Phe80 is the landmark of this site on the Arc-like DNA binding domain-containing protein from an unclassified Acinetobacter. Its aromatic ring projects from a helical surface rich in methionine and leucine, flanked by charged residues. The starting design is a 94-residue minibinder that lays three helices against this surface. All structures and binding effects described here come from computation, not experiment.

Target: MSNQTDHTIVRLRVPPELKKQIEEAAEYNNRSQSAEMVARLEKSFDTSIDSDLVKDIKITMLQNQLSESMKMMDILHGYFNSMLHGKQDEYMETVFSKYPTLKEIYESNDDLSKKTD

Starting binder: DDDELEKVLEYIEELMEKMAKLNAKLKKEAKELDKDSDDDDEEEKIYEKLEKTFEDIKKSFEELGERAGKIGDKKPWRNMPRLLLAFLFLLDLQ

Predicted starting complex, target first:
Amino acid sequence: MSNQTDHTIVRLRVPPELKKQIEEAAEYNNRSQSAEMVARLEKSFDTSIDSDLVKDIKITMLQNQLSESMKMMDILHGYFNSMLHGKQDEYMETVFSKYPTLKEIYESNDDLSKKTD
Amino acid sequence: DDDELEKVLEYIEELMEKMAKLNAKLKKEAKELDKDSDDDDEEEKIYEKLEKTFEDIKKSFEELGERAGKIGDKKPWRNMPRLLLAFLFLLDLQ
């Protein structure tokens, strides 16, 4: 249990919507708004393992998205290159055979692109 | 017609080179984070750089679609916005 004589006062200006969130969380946790804020600040400094895991997940997601983007650019390059030779239909059939999920989305988007706004 | 197609191919090749450089940089920076770096400010900078890179790639896909739509009414060119929408959908699923 913390000793109140060791505490200091810090004044913060809080946006009204954040103030409401603090009030609701404090009521849910059955403690004062000051205690709620201190607990959340302490957690933000103390959860380094959870923060590192979130950062690793985010970085992994971005690595995967970049890798997928590079594959997509390769497909685009091949498509335009095949157009120089009039073989774009054969090329896309090969791409769709290799990437059946892309085929499904491409065929679904035929309807979606025609519904453009 | 063939001249516009060659210009699009050159643009795509420039983007592929830029993406390859960014991917190599990302892999190097991600390995440095795996070595138990304590520098939270450095990790946040890497994350922000990765997000900006991804948004730039999305914009590049949109620009390619606009260029294809401008070049022609023919079916091979008109398929590009549809294919790019499928790519963007797949990226959002990751």
């Amino acid at each position: 249990m913390s000793n109140q004589t060791d505490h200091t006062i810090v004044r913060l200006r809080v946006p009204p919507e954040l103030k409401k969130q603090i009030e609701e969380a404090a009521e849910y946790n059955n403690r004062s708004q000051s205690a709620e804020m201190v607990a959340r600040l302490e957690k933000s400094f103390d959860t380094s393992i959870d923060s590192d895991l979130v950062k690793d997940i985010k970085i992994t997601m971005l690595q995967n998205q970049l890798s997928e983007s590079m594959k997509m650019m390769d497909i685009l390059h091949g498509y335009f290159n095949s157009m120089l030779h009039g073989k774009q239909d054969e090329y896309m059939e090969t791409v769709f055979s290799k990437y059946p999920t892309l085929k499904e989305i491409y065929e679904s988007n035929d309807d979606l692109s025609k519904k453009t706004d | 017609d063939d001249d516009e197609l060659e210009k699009v191919l050159e643009y795509i090749e420039e983007l592929m080179e830029k993406m390859a450089k960014l991917n190599a940089k990302l892999k190097k920076e991600a390995k440095e984070l795996d070595k138990d770096s304590d520098d939270d400010d450095e990790e946040e900078k890497i994350y922000e750089k990765l997000e900006k890179t991804f948004e730039d790639i999305k914009k590049s896909f949109e620009e390619l679609g606009e260029r294809a739509g401008k070049i022609g009414d023919k079916k091979p060119w008109r398929n590009m916005p549809r294919l790019l929408l499928a790519f963007l959908f797949l990226l959002d699923l990751q």

Mutations always refer to the binder. Each variant is compared with the parent sequence, the best design up to that point.

## Variant 1

E43L/E44D/L85Q is predicted to impair binding. Glu43 had formed a salt bridge with target Lys55, which leucine cannot do, while the other two positions had little contact. The variant yields no reliable complex, so the cause is unclear.

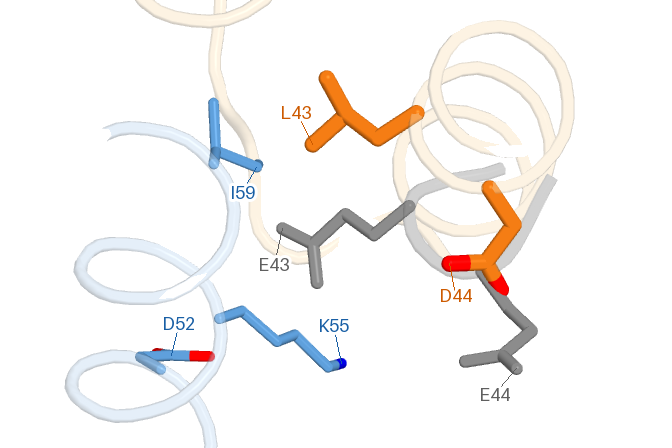
E43L and E44D, overlaid on the earlier pose near target Asp52 and Lys55, with old side chains gray, new ones orange and target residues blue. Each close-up shows one of several predicted models, with close polar atoms joined by dashes; the text follows the consensus of the predictions, so the two can differ.

## Variant 2

With L5Y/A30T/L64Y, the modelled interface deteriorates. The binder's Leu5 had rested against target Phe80, Met83 and Leu84, and its Leu64 against Met73. Tyrosines may be too bulky here, though the variant's placement is too uncertain to tell.

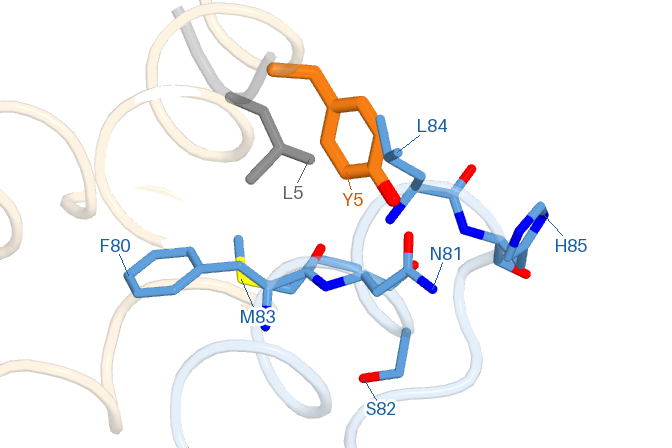
L5Y, overlaid on the earlier pose beside target Phe80, Met83 and Leu84.

## Variant 3

F61S/L64Y/L90I is expected to be a weaker binder, again without a dependable pose. Serine removes the ring that covered target Ser69, Met72, Met73 and Leu76. That is a plausible cost, but the recurring L64Y is also suspect.

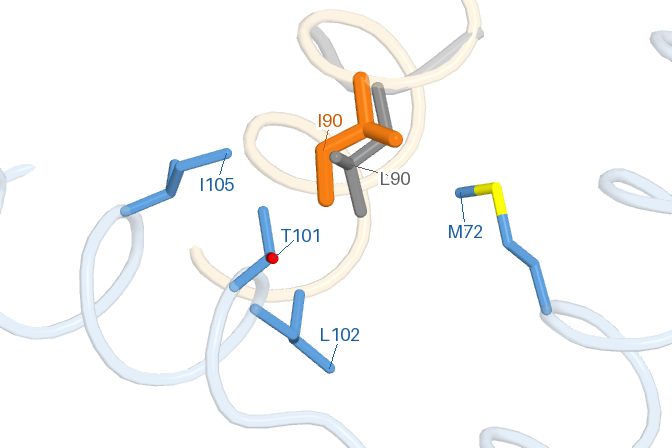
L90I near target Met72, Leu102 and Ile105.

## Variant 4

L64I/N79Q/R82K is predicted to improve binding and becomes the parent sequence. Ile64 reaches beyond target Met73 to Leu76 and Phe80, and the binder's Ala68 also meets Phe80. Gln79 trades a hydrogen bond to target Tyr106 for one to Asp89, while Lys82 preserves the salt bridge with Asp110. Fuller hydrophobic coverage may outweigh the salt bridges lost at target Lys55.

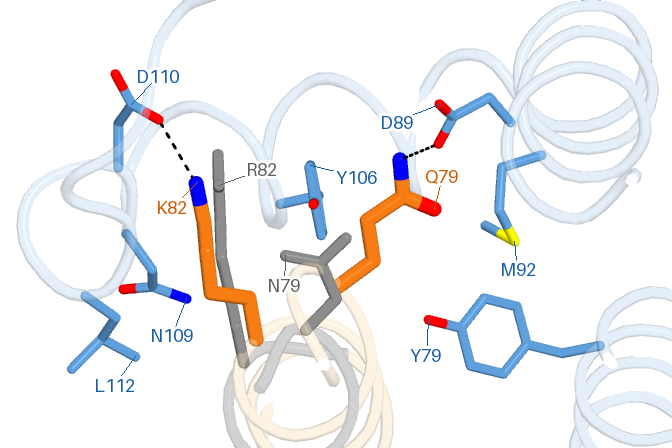
R82K and N79Q among target Asp89, Tyr106 and Asp110.

## Variant 5

The modelled interface improves with Y47I, which is carried forward. Tyrosine had hydrogen-bonded to target Lys58 and touched Leu62; isoleucine lies against Lys55, Lys58 and Ile59. The smaller side chain may let helix 2 settle, since the binder's Glu51 now pairs with Lys58 and contacts Leu62.

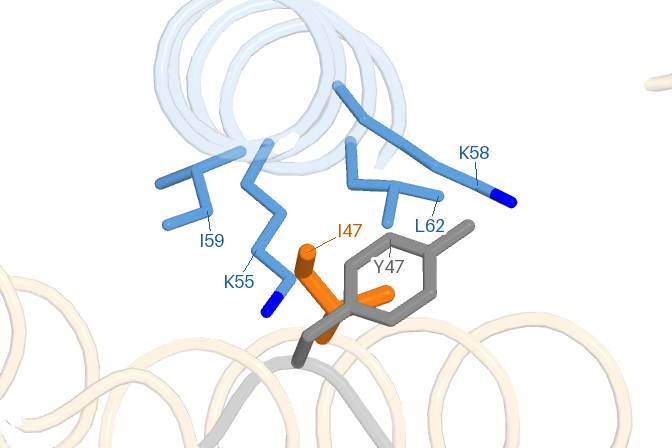
Y47I beside target Lys55, Lys58, Ile59 and Leu62.

## Variant 6

E44D/M80A/L85Q/L90I is computed to be favorable and becomes the parent sequence. Asp44 retains a salt bridge to target Lys55, Ile90 still meets Met72 and Ile105, and Gln85 stays peripheral. Ala80 gives up methionine's contacts with target Tyr79 and Phe80, so the contacts do not explain the gain. E44D, L85Q and L90I all appeared in unfavorable variants earlier: a combination's result need not apply to each member.

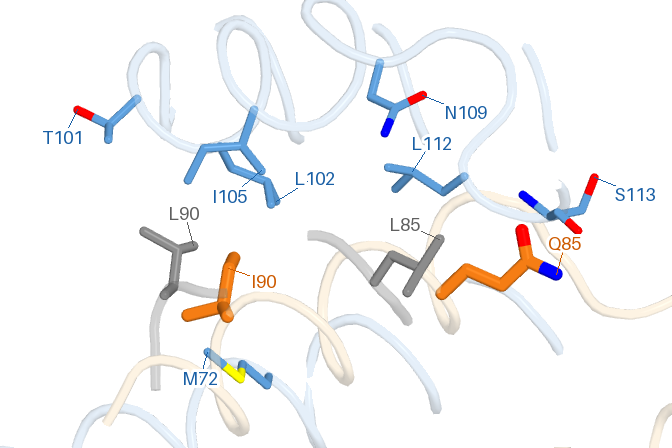
L90I and L85Q near target Met72, Ile105 and Leu112.

## Variant 7

L83I leaves predicted binding about the same and is not retained. Isoleucine keeps target Met92 and Tyr106 and exchanges Leu76 and Tyr79 for Leu102. This pocket apparently accepts either isomer.

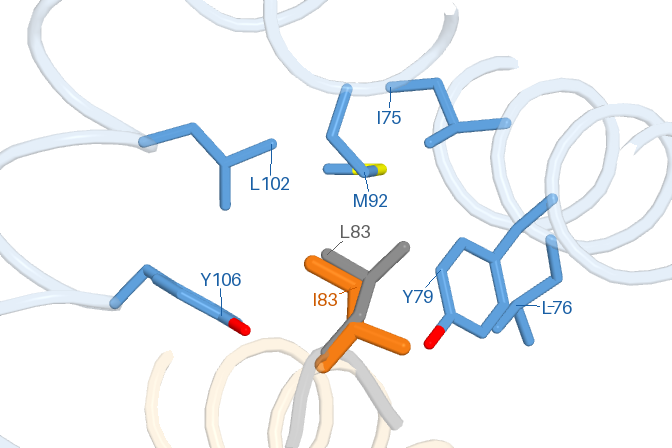
L83I among target Met92, Leu102 and Tyr106.

## Variant 8

L9N/K82M/L91A is computed to be unfavorable. Asn9 loses target His77 and Leu84, and Ala91 only grazes Met72. Methionine at 82 forfeits both the salt bridge to target Asp110 and the hydrogen bond to the Tyr106 backbone. Any of these losses could contribute, and the parent sequence stands.

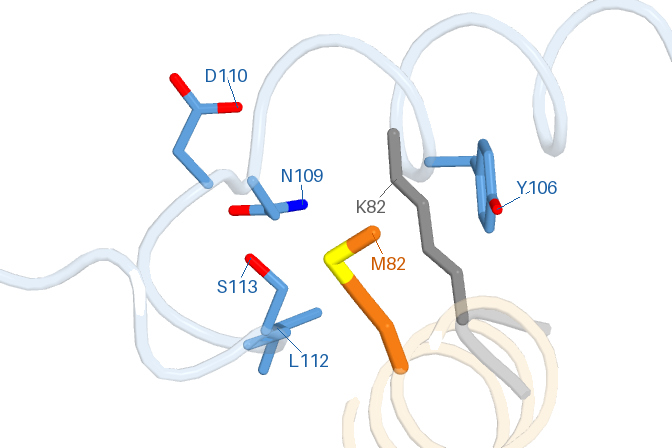
K82M near target Tyr106, Asn109 and Asp110.

## Variant 9

For L5W/L9W/N23F, the modelled interface deteriorates. Trp9 and Phe23 merely keep their predecessors' partners, while Trp5 loses target Phe80 and Met83. The binder's Glu13 also parts from target His77, suggesting that the large rings displace helix 1.

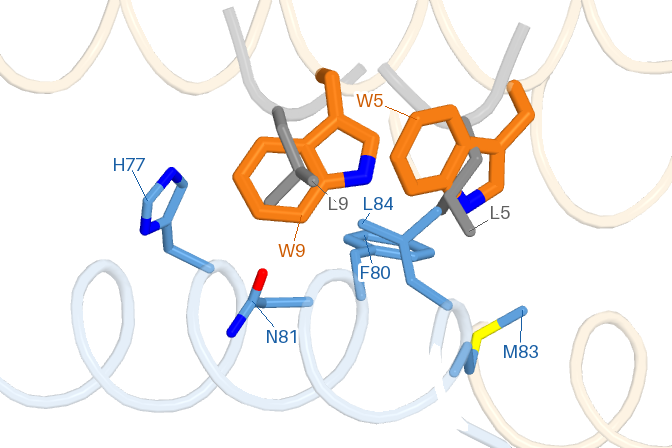
L9W and L5W beside target His77, Phe80 and Leu84.

## Variant 10

I64M/K82A/Q85L is predicted to impair binding. Met64 touches target Leu76 instead of Met73 and Phe80, while position 85 remains marginal. Ala82 cannot pair with target Asp110. As in variant 8, removing that positive charge accompanies a poorer result, though neither variant isolates it.

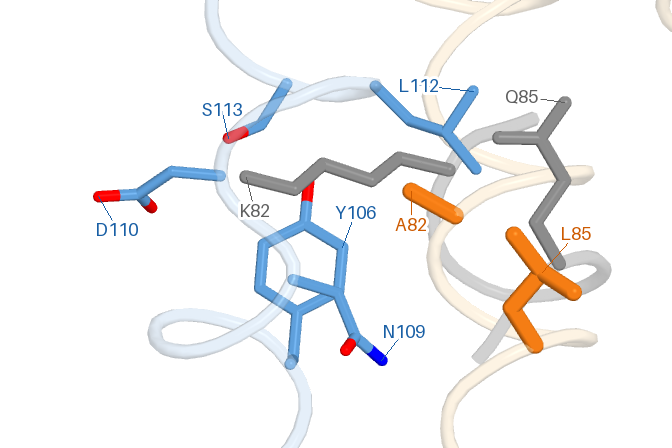
K82A and Q85L near target Tyr106, Asn109 and Asp110.

## Variant 11

E13K/K27Q/F87L/F89Y is computed to be roughly neutral, so the parent sequence stays. Lys13 abandons the hydrogen bond to target His77, while Gln27 makes one to Gln63. Leu87 keeps target Met72, Ile75 and Leu102 but not Leu76, and Tyr89 remains on Ile105. Gains and losses may cancel.

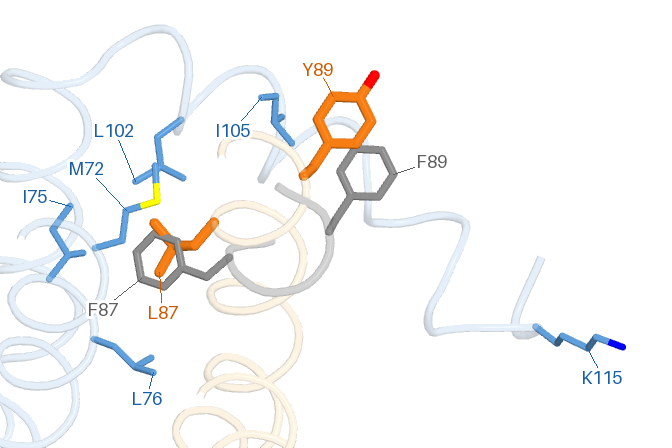
F87L and F89Y near target Met72, Ile75, Leu102 and Ile105.

## Variant 12

D2S/L9I/D40E is expected to be a stronger binder and becomes the parent sequence. Ser2 drops a faint contact, and Ile9 keeps target Phe80, Asn81 and Leu84 while releasing His77. Glu40, one methylene longer than aspartate, forms a salt bridge with target Lys55 despite remaining near the acidic Asp52. This may help, as may the restored hydrogen bond from the binder's Gln79 to target Tyr106.

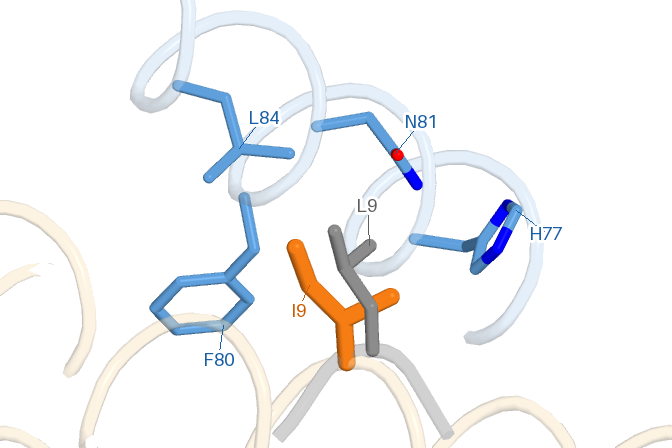
L9I beside target His77, Phe80, Asn81 and Leu84.

## Variant 13

Predicted binding hardly changes with L26A/F54Q/I57V, which is set aside. Gln54 replaces a contact with target Gln65 by a hydrogen bond to Ser69, and the Ala26 backbone bonds to Gln63. These polar gains may offset looser packing, as Val57 withdraws from target Ser69.

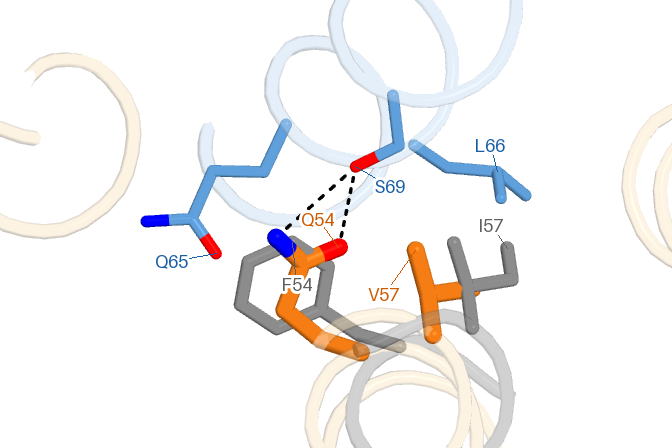
F54Q and I57V near target Gln65, Leu66 and Ser69.

## Variant 14

E43L alone leaves the modelled interface about as good as before and is not adopted. Leucine removes a negative charge near target Asp52 and Asp56 and lies against Asp52 and Lys55. With the binder's Glu40 and Asp44 already pairing with Lys55, this position seems to matter little.

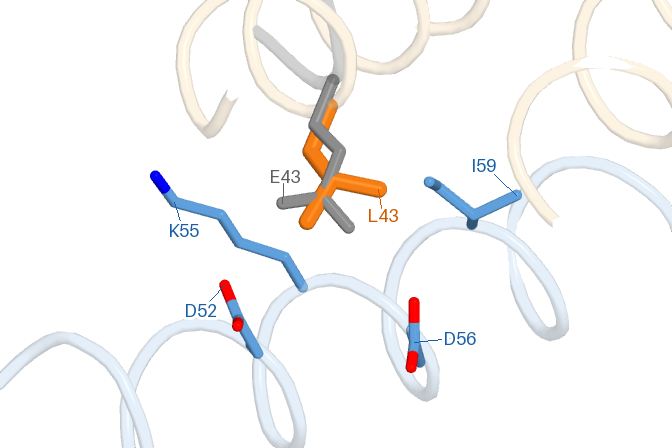
E43L among target Asp52, Lys55 and Asp56.

## Variant 15

E13S/L26N/A30P/L50V is expected to be a weaker binder. Ser13 still hydrogen-bonds to target His77, and the Asn26 backbone bonds to Gln63. However, Val50 keeps only target Leu62, losing Ile59 and Gln63. Proline at 30, lacking a backbone NH, may also distort helix 1.

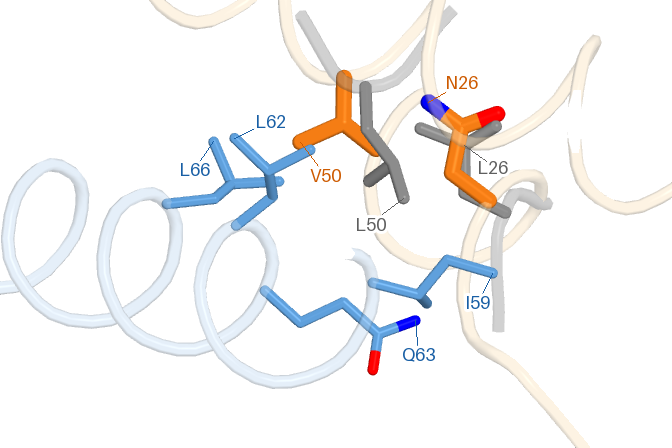
L50V and L26N near target Ile59, Leu62 and Gln63.

## Variant 16

With I9V/I12L/F87Y, the modelled interface deteriorates sharply. Val9 loses target Asn81 and Leu84, and Leu12 loses Met73. Tyr87 leaves target Ile75, Leu76 and Leu102 and hydrogen-bonds to the backbone of Glu68 and Ser69. Its hydroxyl probably suits the nonpolar pocket poorly, and the new bonds do not appear to repay the lost packing.

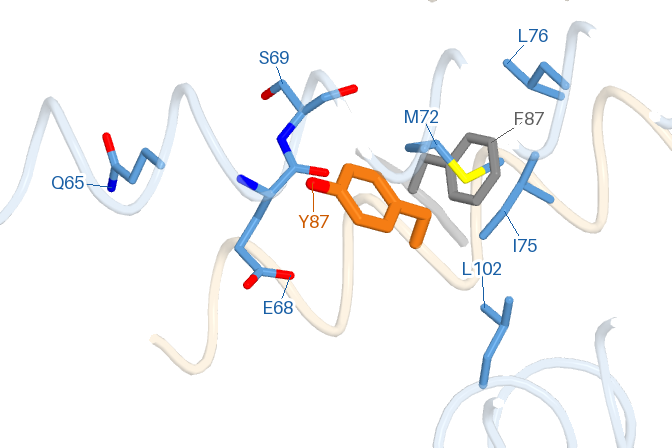
F87Y among target Glu68, Ser69, Met72 and Leu76.

## Variant 17

L50Q/I64N/F87E is computed to be strongly unfavorable, and no credible complex emerges. All three mutations put polar groups where hydrophobic side chains had met the target. Glutamate at 87 would be especially costly to bury among target Met72, Ile75, Leu76 and Leu102.

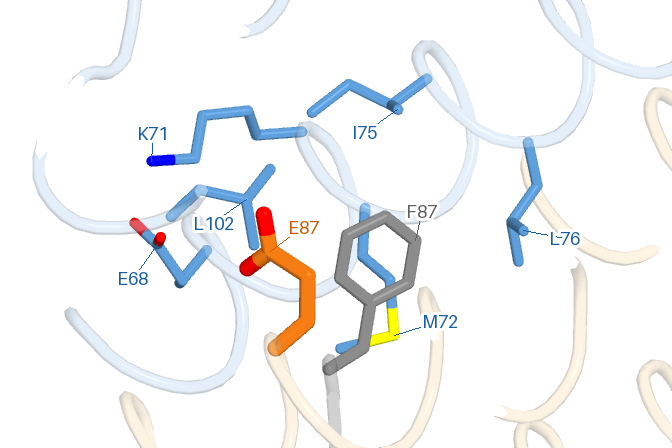
F87E near target Met72, Ile75, Leu76 and Leu102.

## Variant 18

E13M/A20I/L83F is predicted to impair binding severely. Met13 cannot keep the hydrogen bond to target His77, and Ile20 presses closer to Met70. Phe83 leaves target Leu102 and reaches Leu76, Tyr79 and Phe96, while the binder's Gln79 loses its bond to Tyr106. Since variant 11 tolerated losing the His77 bond, crowding at 83 or 20 is the likelier explanation.

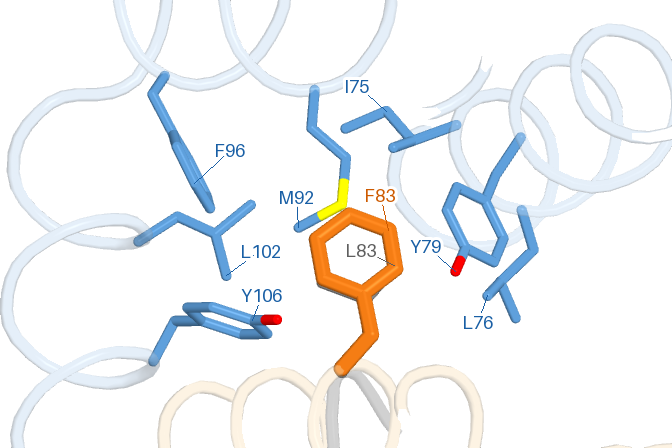
L83F among target Tyr79, Met92, Phe96 and Tyr106.

## Variant 19

I12Y/A30N/L84M/F87W is expected to be a much weaker binder. The binder's Ile12 had nestled among target Met73, Leu76, His77 and Phe80, and its Phe87 and Leu84 also met Leu76. Larger rings could overfill this region, but no trustworthy pose is available to confirm it.

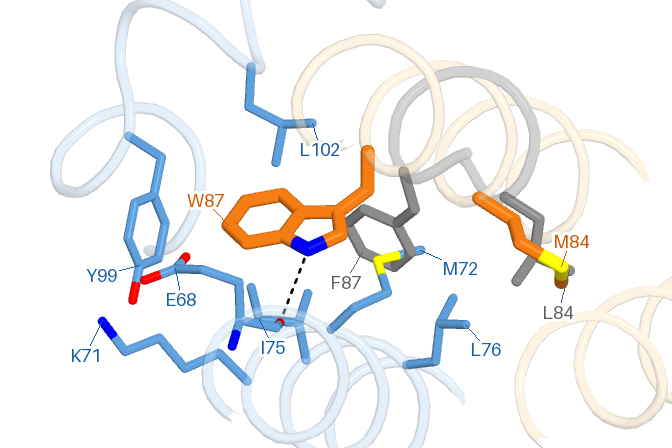
F87W and L84M near target Met72, Ile75 and Leu76.

## What the target favors

The best design is variant 12, which accumulates D2S/L9I/D40E/E44D/Y47I/L64I/N79Q/M80A/R82K/L85Q/L90I. It has a confidently modelled interface and is predicted to bind far better than the starting design.

Final binder: DSDELEKVIEYIEELMEKMAKLNAKLKKEAKELDKDSDDEDEEDKIIEKLEKTFEDIKKSFEEIGERAGKIGDKKPWRQAPKLLQAFLFILDLQ

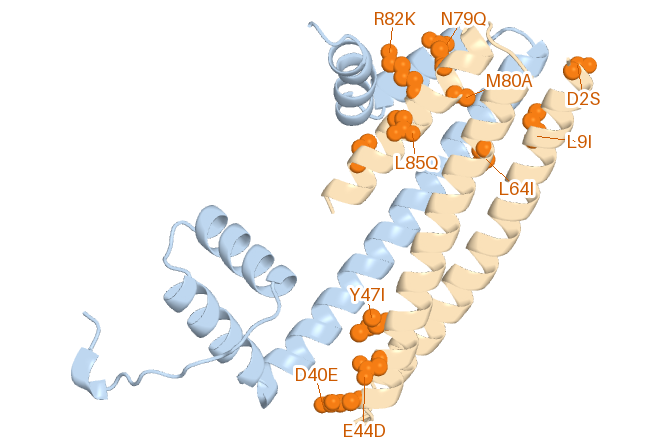
The final complex, with the target pale blue, the binder pale orange and side chains that differ from the start as orange spheres.

The predictions favor a close-fitting hydrophobic core. Binder Leu5, Ile9, Ile12, Ile64 and Trp77 surround target Phe80, while Met16, Met19 and Phe61 cover Met73. On helix 3, leucine or isoleucine at 83 and 90, with phenylalanine or possibly leucine at 87, suits the surface formed by target Met72, Leu102 and their neighbors.

At the edges, the models favor complementary charges: acidic side chains at binder positions 40, 44 and 51 for target Lys55 and Lys58, and a basic one at 82 for Asp110. Isoleucine is preferred to tyrosine at 47, the only gain traced to a single mutation.

The features to avoid are inferred from combined mutations. They are larger aromatics at binder positions 5, 9, 12, 64, 83 and 87, polar groups in the core, shortened side chains at 50 and 61, and loss of the positive charge at 82.